# Designing a nanobody against MGME1

The target is MGME1 from Nostoc, possibly a single domain of it: MCPEASRPYWESIQPVLEQIDTVRLVEGSVFHHDLSYSGKVDCIASYQGIPCICEWKTADKPKGSIEHLYEHPLQLTAYIGAANEYYRDYGIQLKHALLVVAIPEMPAEVFWFESTVIKDYWEQWEKRVAEYWQRRSVWG

The starting nanobody, numbered sequentially like the target: QVQLQESGGGLVQPGGSLRLSCAASGDTIGFYYVGWYRQSPGKQRELVATISADGRIKHVYSVKGRFTISRENAKNAWYLQMNSLKPEDTGVYYCHARDIFNDESWGQGTQVTVSS

Structure prediction before any mutation:
Amino acid sequence: MCPEASRPYWESIQPVLEQIDTVRLVEGSVFHHDLSYSGKVDCIASYQGIPCICEWKTADKPKGSIEHLYEHPLQLTAYIGAANEYYRDYGIQLKHALLVVAIPEMPAEVFWFESTVIKDYWEQWEKRVAEYWQRRSVWG
Amino acid sequence: QVQLQESGGGLVQPGGSLRLSCAASGDTIGFYYVGWYRQSPGKQRELVATISADGRIKHVYSVKGRFTISRENAKNAWYLQMNSLKPEDTGVYYCHARDIFNDESWGQGTQVTVSS
Repeated sequence: MCPEASRPYWESIQPVLEQIDTVRLVEGSVFHHDLSYSGKVDCIASYQGIPCICEWKTADKPKGSIEHLYEHPLQLTAYIGAANEYYRDYGIQLKHALLVVAIPEMPAEVFWFESTVIKDYWEQWEKRVAEYWQRRSVWG
Repeated sequence: QVQLQESGGGLVQPGGSLRLSCAASGDTIGFYYVGWYRQSPGKQRELVATISADGRIKHVYSVKGRFTISRENAKNAWYLQMNSLKPEDTGVYYCHARDIFNDESWGQGTQVTVSS
């Protein structure tokens, strides 16, 4: 993508980026050893002083609501669980997630996930992972 | 926030058995990483056993084959069956739970004394 084509997206997220500090990880691997899954996070940083997983997306128009994010909230929650387990000894403890949707010629759409919401998604994620491994263990 | 209460400790002779119970309240334990720790006189608190949400168990080597951890999510509880007890197993036993955020909850402890 050429710089000119990406500039409206960059301008869209700029005000949000000004509120991010304490970057701990960029494009880093996370693992959950006990549940046997892994992933790669866009960023671990602080948003308005609160540590979180940060993920950036682009869209042509606002998503409008959390329902239109489909599997992203579940994925962000899985990353929180993995990051907390994998980086436990490095002082990382995450309870929140930030999803920023860059939209051309508009301010970015910001989804902030409170810890209670993350806990609810975690229960869904653990069930999905447990069902996956139960299916595989039937052959043993 | 989950609150934890141990029970089942006591005085037992070497070679005997005890069953510790941990009852949880304030939250469900189905997806918590749960376990037991102990603190012997003059020593630091140490891990004894853990059991994951899907039933995977880890033990410290010194109790392998003698202690069995189990969980009963319907009763919001988990257990430590201790067999072939030795004087070196004497200590205060704590149940422990850890959530997705690495927030830890501890019971107040139950005394286990193994002596003749």

Structures and outcomes alike are computed, so whether a change strengthens, weakens or preserves binding is a prediction rather than a measurement.

## Step 1: D27E/F31Y/R56H/D103L

D27E/F31Y/R56H/D103L underperforms the starting design in silico. In the starting nanobody, D27 in CDR1 forms a salt bridge with the target's K119, and F31 lies against target E123 and E126. R56 in CDR2 hydrogen-bonds to the backbone of target D34, while D103 in CDR3 engages target Q93 and K95. Leucine cannot supply those last polar bonds, a plausible cost, but the variant has no reliable placement from which to read new contacts. The starting design remains the current lead.

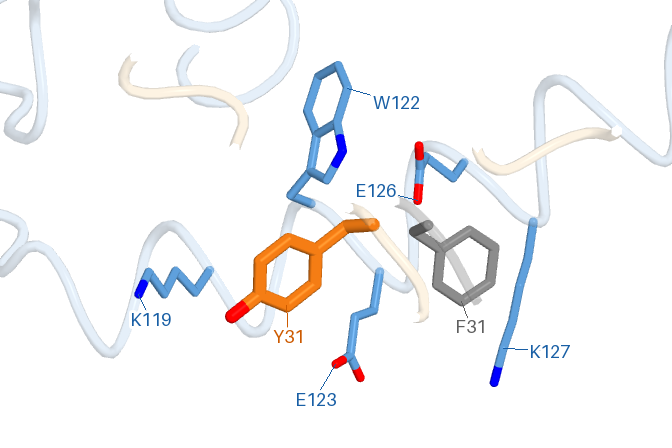
F31Y near target K119, E123 and E126, with the old side chain gray, the new one orange and the target's residues blue. Throughout, dashed lines are the polar contacts of just the one model drawn; some don't hold up in repeat predictions, and the text doesn't count them.

## Step 2: R98Q/F101W

With R98Q/F101W, predicted affinity falls sharply, and the pair is dropped. Both positions are in CDR3. R98 sits near the target's R88, so glutamine might relieve a repulsion. F101 nestles among target I80, K95, S115 and I118, with its backbone bonded to Q93. Tryptophan may be too large for that pocket, though the model cannot position this variant with confidence.

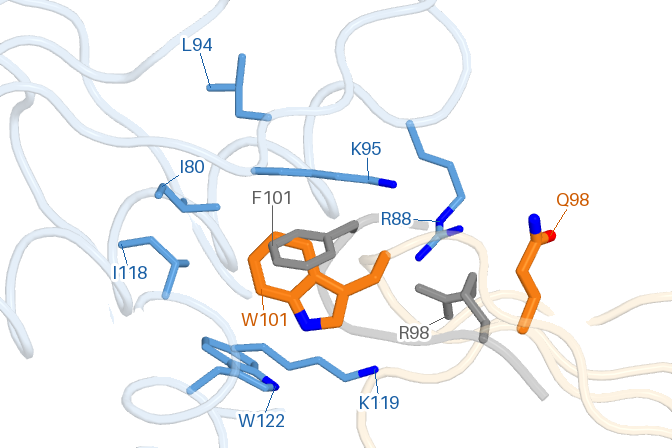
F101W and R98Q with target I80, R88, K95 and I118.

## Step 3: F31Y/Y33R/K58R/D103W

The set F31Y/Y33R/K58R/D103W is strongly disfavored by the calculation. In the current lead, Y33 in CDR1 rests on the target's D34, and K58 in CDR2 forms a salt bridge with it. Arginines could suit that acid, but no dependable complex emerges to show it. As in step 1, the variant adds a hydroxyl to the ring at 31 and removes D103, making those positions suspects without singling out either.

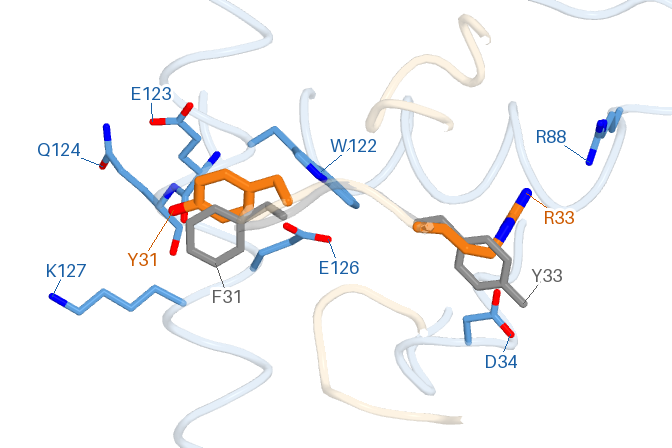
F31Y and Y33R near target D34, E123 and E126, with the variant laid onto the earlier design's pose.

## Step 4: F31I/I100V

F31I/I100V outperforms the starting design in silico by a wide margin and becomes the current lead. Both side chains shrink. I31 only grazes the target's E126, where the ring used to lie across E123 and E126. In CDR3, V100 gives up target G81 but keeps the contact with W122 and the backbone bond to N84.

The gains appear next door in CDR1: I29 meets target K119, the G30 backbone bonds to target W122, and Y32 reaches target H32. Less bulk may let the loop settle against the target helix, although the two changes cannot be credited separately.

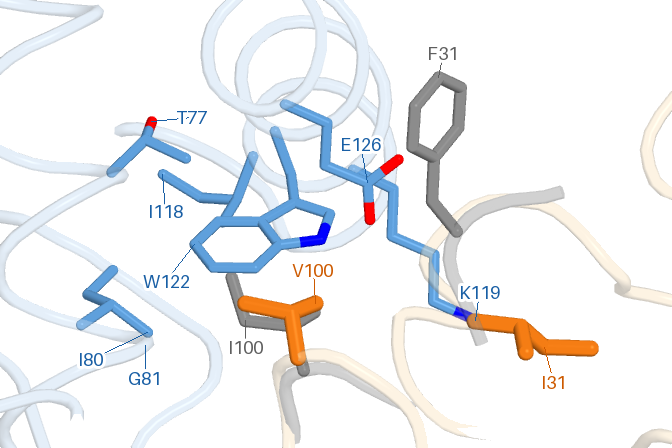
I100V and F31I with target G81, W122 and E126.

## Step 5: G30S/D54G/R98I/F101M

For G30S/D54G/R98I/F101M, the predicted effect is strongly negative. S30 lacks glycine's backbone bond to the target's W122. In CDR2, G54 gains a backbone bond to target D34 but abandons L35 and W133. I98 loses the salt bridge that arginine makes with target D34 in the current lead, and M101 stays in the pocket without reaching target I80. A few new hydrogen bonds elsewhere apparently cannot offset losses in all three loops, and nothing is kept.

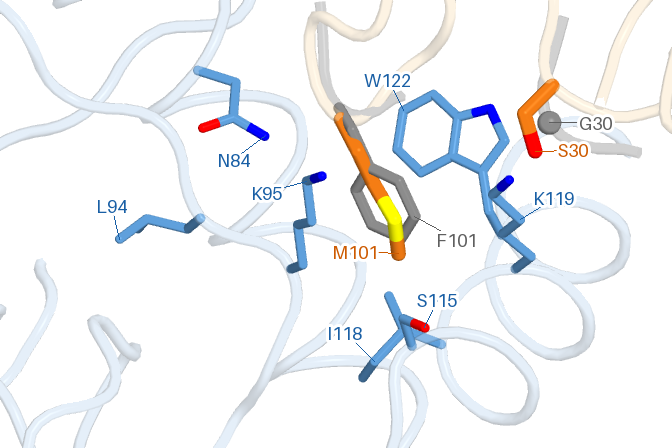
F101M and G30S with target K95, I118, K119 and W122.

## Step 6: Y33I/N102S

Y33I/N102S greatly reduces predicted binding and is set aside. Position 33 touches the target only lightly with either side chain. In CDR3, N102 hydrogen-bonds to the backbone of the target's N84, and the shorter serine loses that bond. The binder's K58 regains its salt bridge to target D34, but the three CDR1 contacts acquired in step 4 all vanish, suggesting that the disturbance spreads beyond the changed residues.

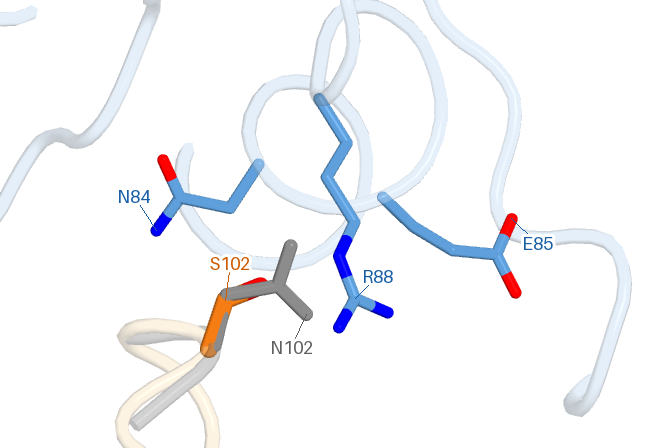
N102S beside target N84, E85 and R88.

## Step 7: A53S

A53S leaves predicted binding essentially unchanged. This CDR2 alanine rests against the target's E126, and serine keeps the contact while adding a hydrogen bond. Hydroxyl and carboxylate are natural partners, but both must shed water to pair, which may cancel the benefit. The current lead keeps alanine.

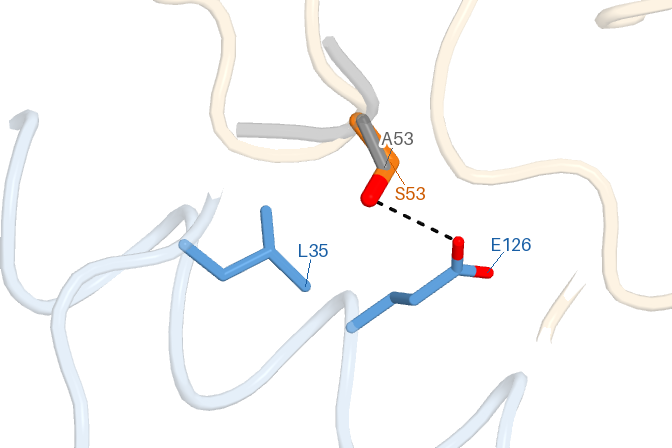
A53S next to target L35 and E126.

## Step 8: S52T

With S52T, predicted affinity rises, and the variant becomes the current lead. Serine and threonine alike only brush the target's loop residues D34 and L35. Elsewhere, the binder's Y32 gains contact with target L35, and N102 loses its bond to the backbone of target N84. The added methyl might steady CDR2, but the contacts do not clearly explain the gain.

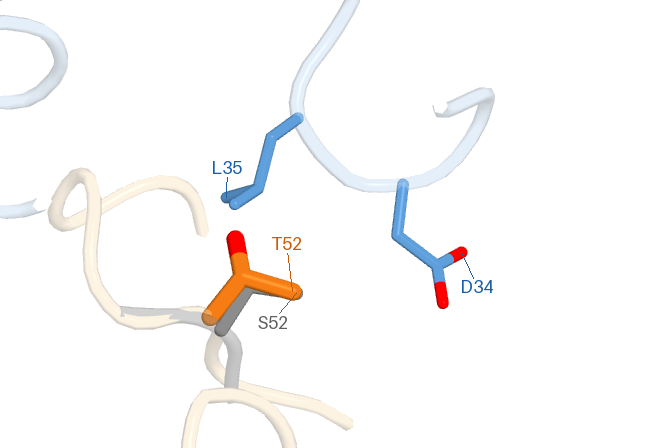
S52T beside target D34 and L35.

## Step 9: A53S/N102D

The predicted effect of A53S/N102D is neutral, so neither change is adopted. S53 again bonds to the target's E126, and D102 turns a simple contact with target R88 into a salt bridge. Meanwhile, the binder's R98 comes against R88 and loses its own bridge to target D34. One ion pair seems to have been traded for another.

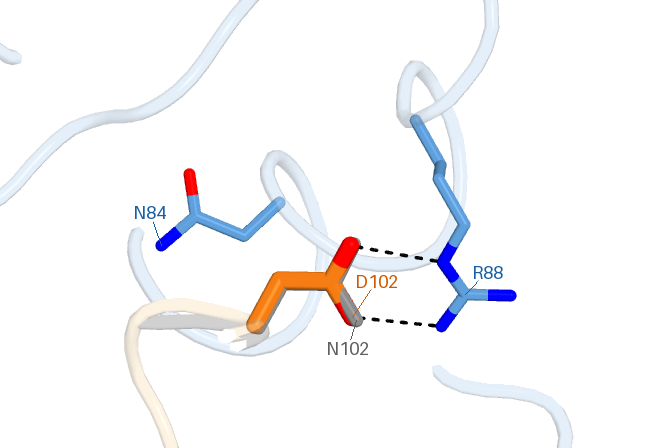
N102D with target N84 and R88.

## Step 10: I29N/Y32F/T52V/D54N

I29N/Y32F/T52V/D54N performs about as well as the current lead in silico and does not replace it. N29 exchanges a backbone bond to the target's K119 for a hydrogen bond to D120. F32 lets go of target L35, while V52 sits more closely against D34 and L35. N54 still touches target L35 and W133, but loses V129 and the hydrogen bond to W133. These positions appear tolerant, though gains and losses could be cancelling.

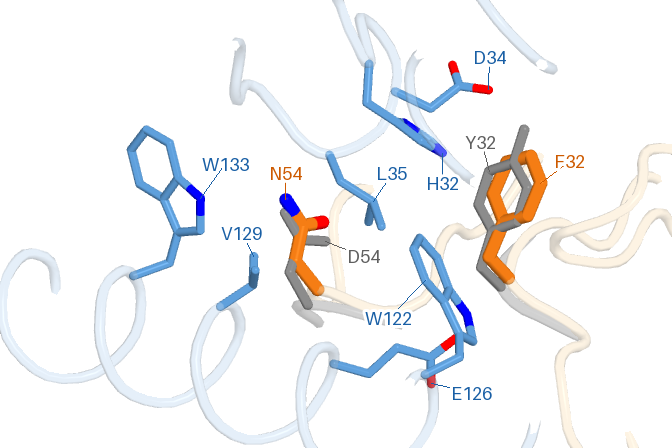
Y32F and D54N with target H32, L35, W122 and W133.

## Step 11: D54I/R56Q

Predicted binding holds steady with D54I/R56Q, and the current lead stands. Isoleucine gives up aspartate's hydrogen bond to the target's W133 and lies against L35, V129 and A130, a nonpolar patch that suits it chemically. Q56 loses arginine's bonds to target S36 and the backbone of D34 and L35, and the binder's G30 loses its bond to target W122. A better hydrophobic match may be paying for the missing polar contacts.

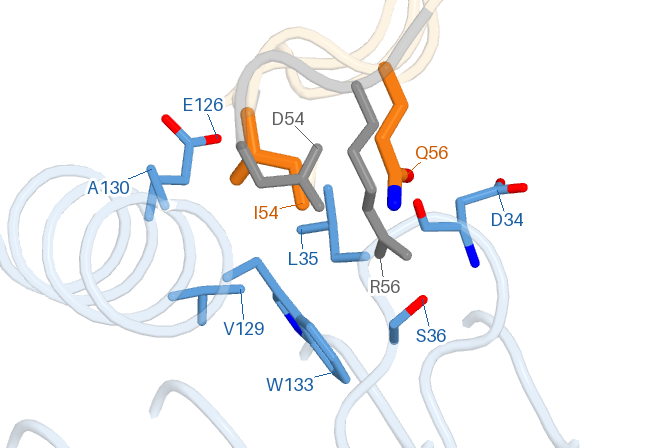
D54I and R56Q with target D34, L35, S36, V129 and A130.

## Step 12: Y33R

Y33R is neither favored nor disfavored by the calculation, and tyrosine stays. Arginine replaces a glancing contact with the target's D34 with a salt bridge, and the binder's Y32 also bonds to that acid. In exchange, R56 loses its bond to the D34 backbone, D54 leaves target L35, and G30 releases target W122. The neutral result suggests that Y33R alone was not the trouble in step 3.

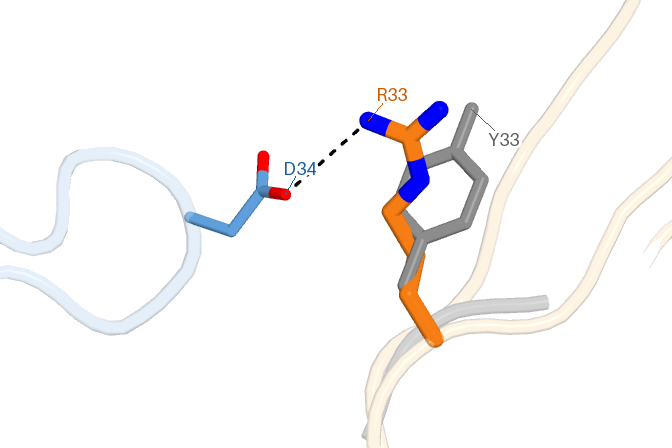
Y33R facing target D34.

## Step 13: I29M/F101Y

For I29M/F101Y, the predicted effect is negative, and both are discarded. M29 still touches the target's K119 but loses the backbone bond to it and the contact with E123. Y101 gains a hydrogen bond to the backbone of target S115 and touches L94, yet no longer meets I80 or I118. Satisfying the hydroxyl may draw the ring away from the pocket's hydrophobic walls, although position 29 could share the blame.

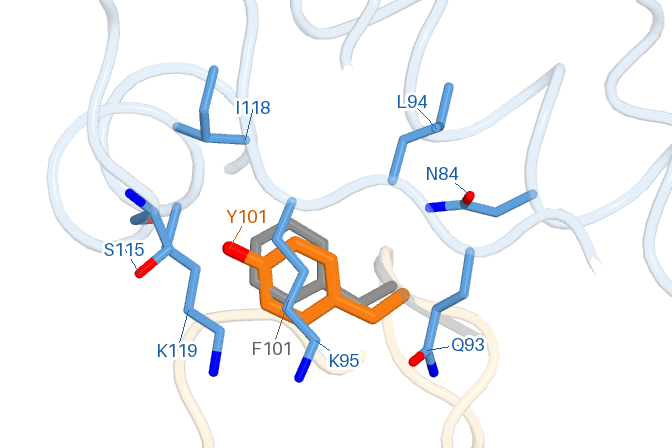
F101Y among target L94, K95, S115 and I118.

## Step 14: D27K/G30K/Y32H/Y33S

D27K/G30K/Y32H/Y33S underperforms badly in silico, leaving the current lead in place. The binding arrangement is too uncertain to interpret, so I can only reason from the old contacts. D27K puts a positive charge where an acid paired with the target's K119. G30K adds a long side chain where the backbone approaches target W122. Y32H shrinks a ring that spans target H32, D34, L35 and W122, while Y33S removes only a light contact.

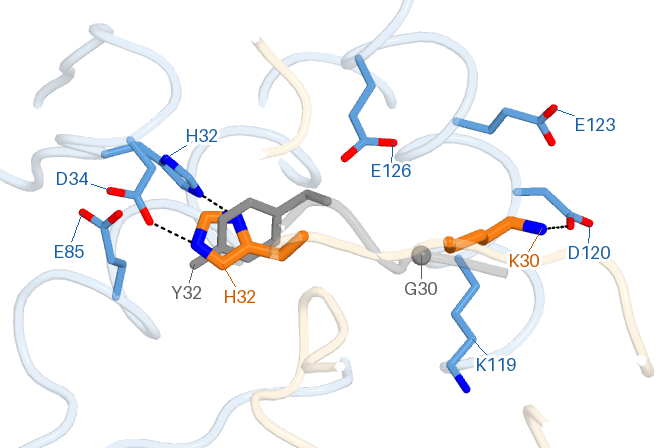
Y32H and G30K near target H32, D34, K119 and E123.

## Step 15: Y33N/T52N/R98K/N102T

Under Y33N/T52N/R98K/N102T, predicted affinity drops steeply, and the set is rejected. In the current lead, Y33, T52 and R98 all face the target's D34, and N102 rests against target R88. Lysine preserves the charge at 98 but cannot reproduce arginine's hydrogen-bond geometry. That is one possible cause, but without a trustworthy model of the complex the loss remains unexplained.

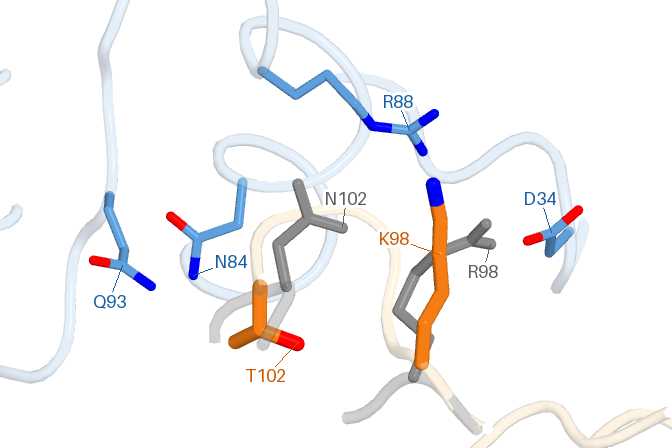
R98K and N102T near target D34, N84 and R88, with the variant overlaid on the earlier design's pose.

## Step 16: A53S/D54I/R56I/V100L

A53S/D54I/R56I/V100L leaves predicted binding about where it was and is not carried forward. S53 bonds to the target's E126, and I54 again finds L35, V129 and A130. L100 keeps valine's contacts and adds target K119. However, I56 cannot make arginine's hydrogen bonds, and the binder's G30 loses its bond to target W122. As in step 11, losses may be masking a useful isoleucine at 54.

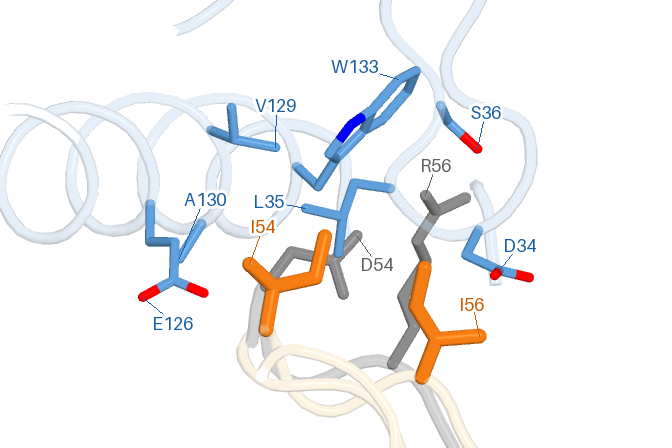
D54I and R56I with target D34, L35, S36, V129 and A130.

## Step 17: I29V/Y33R/A53S/D54I

With I29V/Y33R/A53S/D54I, predicted binding is improved, and this becomes the current lead. V29 preserves isoleucine's contacts with the target's K119 and E123. R33 forms a salt bridge with target D34, S53 bonds to E126, and I54 covers L35, V129 and A130. The binder's N102 recovers its bond to the backbone of target N84, while R56 loses contact with target W133.

Y33R and A53S were each neutral alone, and D54I was part of two neutral sets. Here R56 is retained and the G30 bond survives, which may let small gains accumulate. I29V is never tried separately, so the credit belongs to the combination.

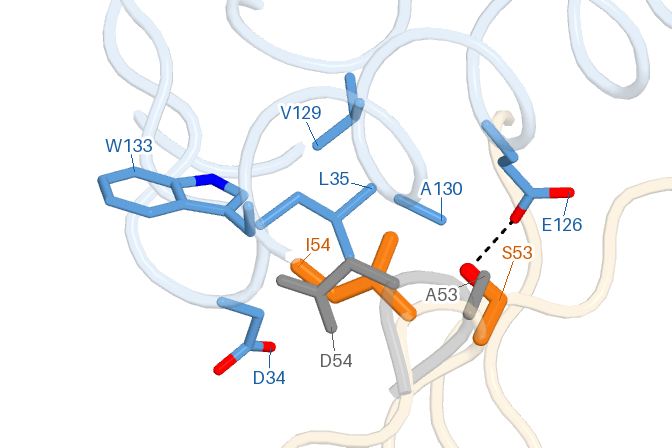
D54I and A53S with target L35, E126, V129 and A130.

## Step 18: I31Y/R33K/F101D/D103Q

The calculation heavily disfavors I31Y/R33K/F101D/D103Q, and the current lead is retained. Y31 still just skims the target's E126, and K33 keeps the salt bridge to D34. The larger differences are in CDR3. D101 pairs with target K119 but leaves I80, S115 and I118, while Q103 loses the hydrogen bond to Q93 and the salt bridge to K95. Emptying the hydrophobic pocket and loosening its polar rim probably cost more than the new ion pair returns.

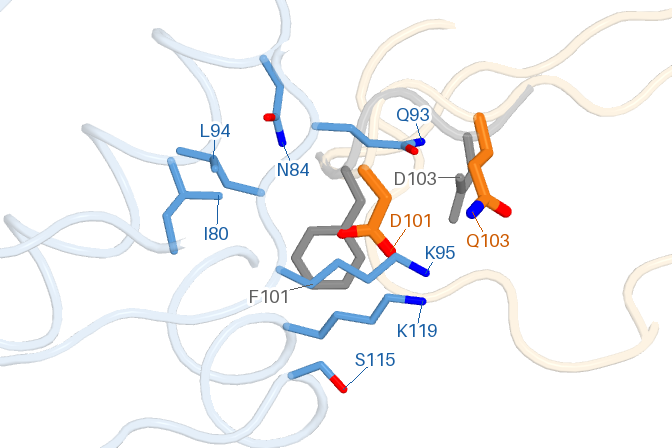
F101D and D103Q with target I80, Q93, K95 and K119.

## The final design

The best design overall comes from step 17 and carries I29V/F31I/Y33R/S52T/A53S/D54I/I100V. It far outperforms the starting nanobody in silico, and its interface is modelled with confidence.

Its sequence: QVQLQESGGGLVQPGGSLRLSCAASGDTVGIYRVGWYRQSPGKQRELVATITSIGRIKHVYSVKGRFTISRENAKNAWYLQMNSLKPEDTGVYYCHARDVFNDESWGQGTQVTVSS

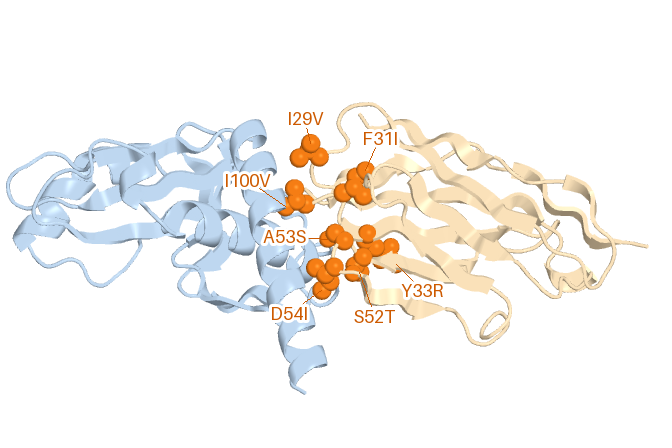
The whole final complex, with the target pale blue, the binder pale orange and side chains that differ from the start shown as orange spheres.

## What the predictions favor against MGME1

In CDR3, the predictions favor phenylalanine at 101, filling the pocket lined by the target's I80, K95, S115, I118 and K119. Around it, V100 meets target W122, N102 bonds to target N84, D99 pairs with target K119, and D103 holds target Q93 and K95. Every variant replacing F101, D103 or R98 fares worse, though always alongside other changes.

In CDR1, they favor compact side chains along the target's K119–E126 helical face: valine or isoleucine at 29, glycine at 30 and isoleucine at 31. An acid at 27 complements target K119, an aromatic ring at 32 spans target H32 and W122, and arginine at 33 suits target D34.

In CDR2, the preferred combination has threonine at 52 beside target D34 and L35, serine at 53 for target E126, and isoleucine at 54 on target L35, V129 and A130. R56 bonds to target S36, although sets that replace it can break even.

The calculations argue against crowding positions 30 and 31, reversing the charge at 27, or making 101 larger or more polar, with the caveat that none of these is tested alone. They also caution against counting on one new hydrogen bond or salt bridge, which here often leaves predicted binding unchanged.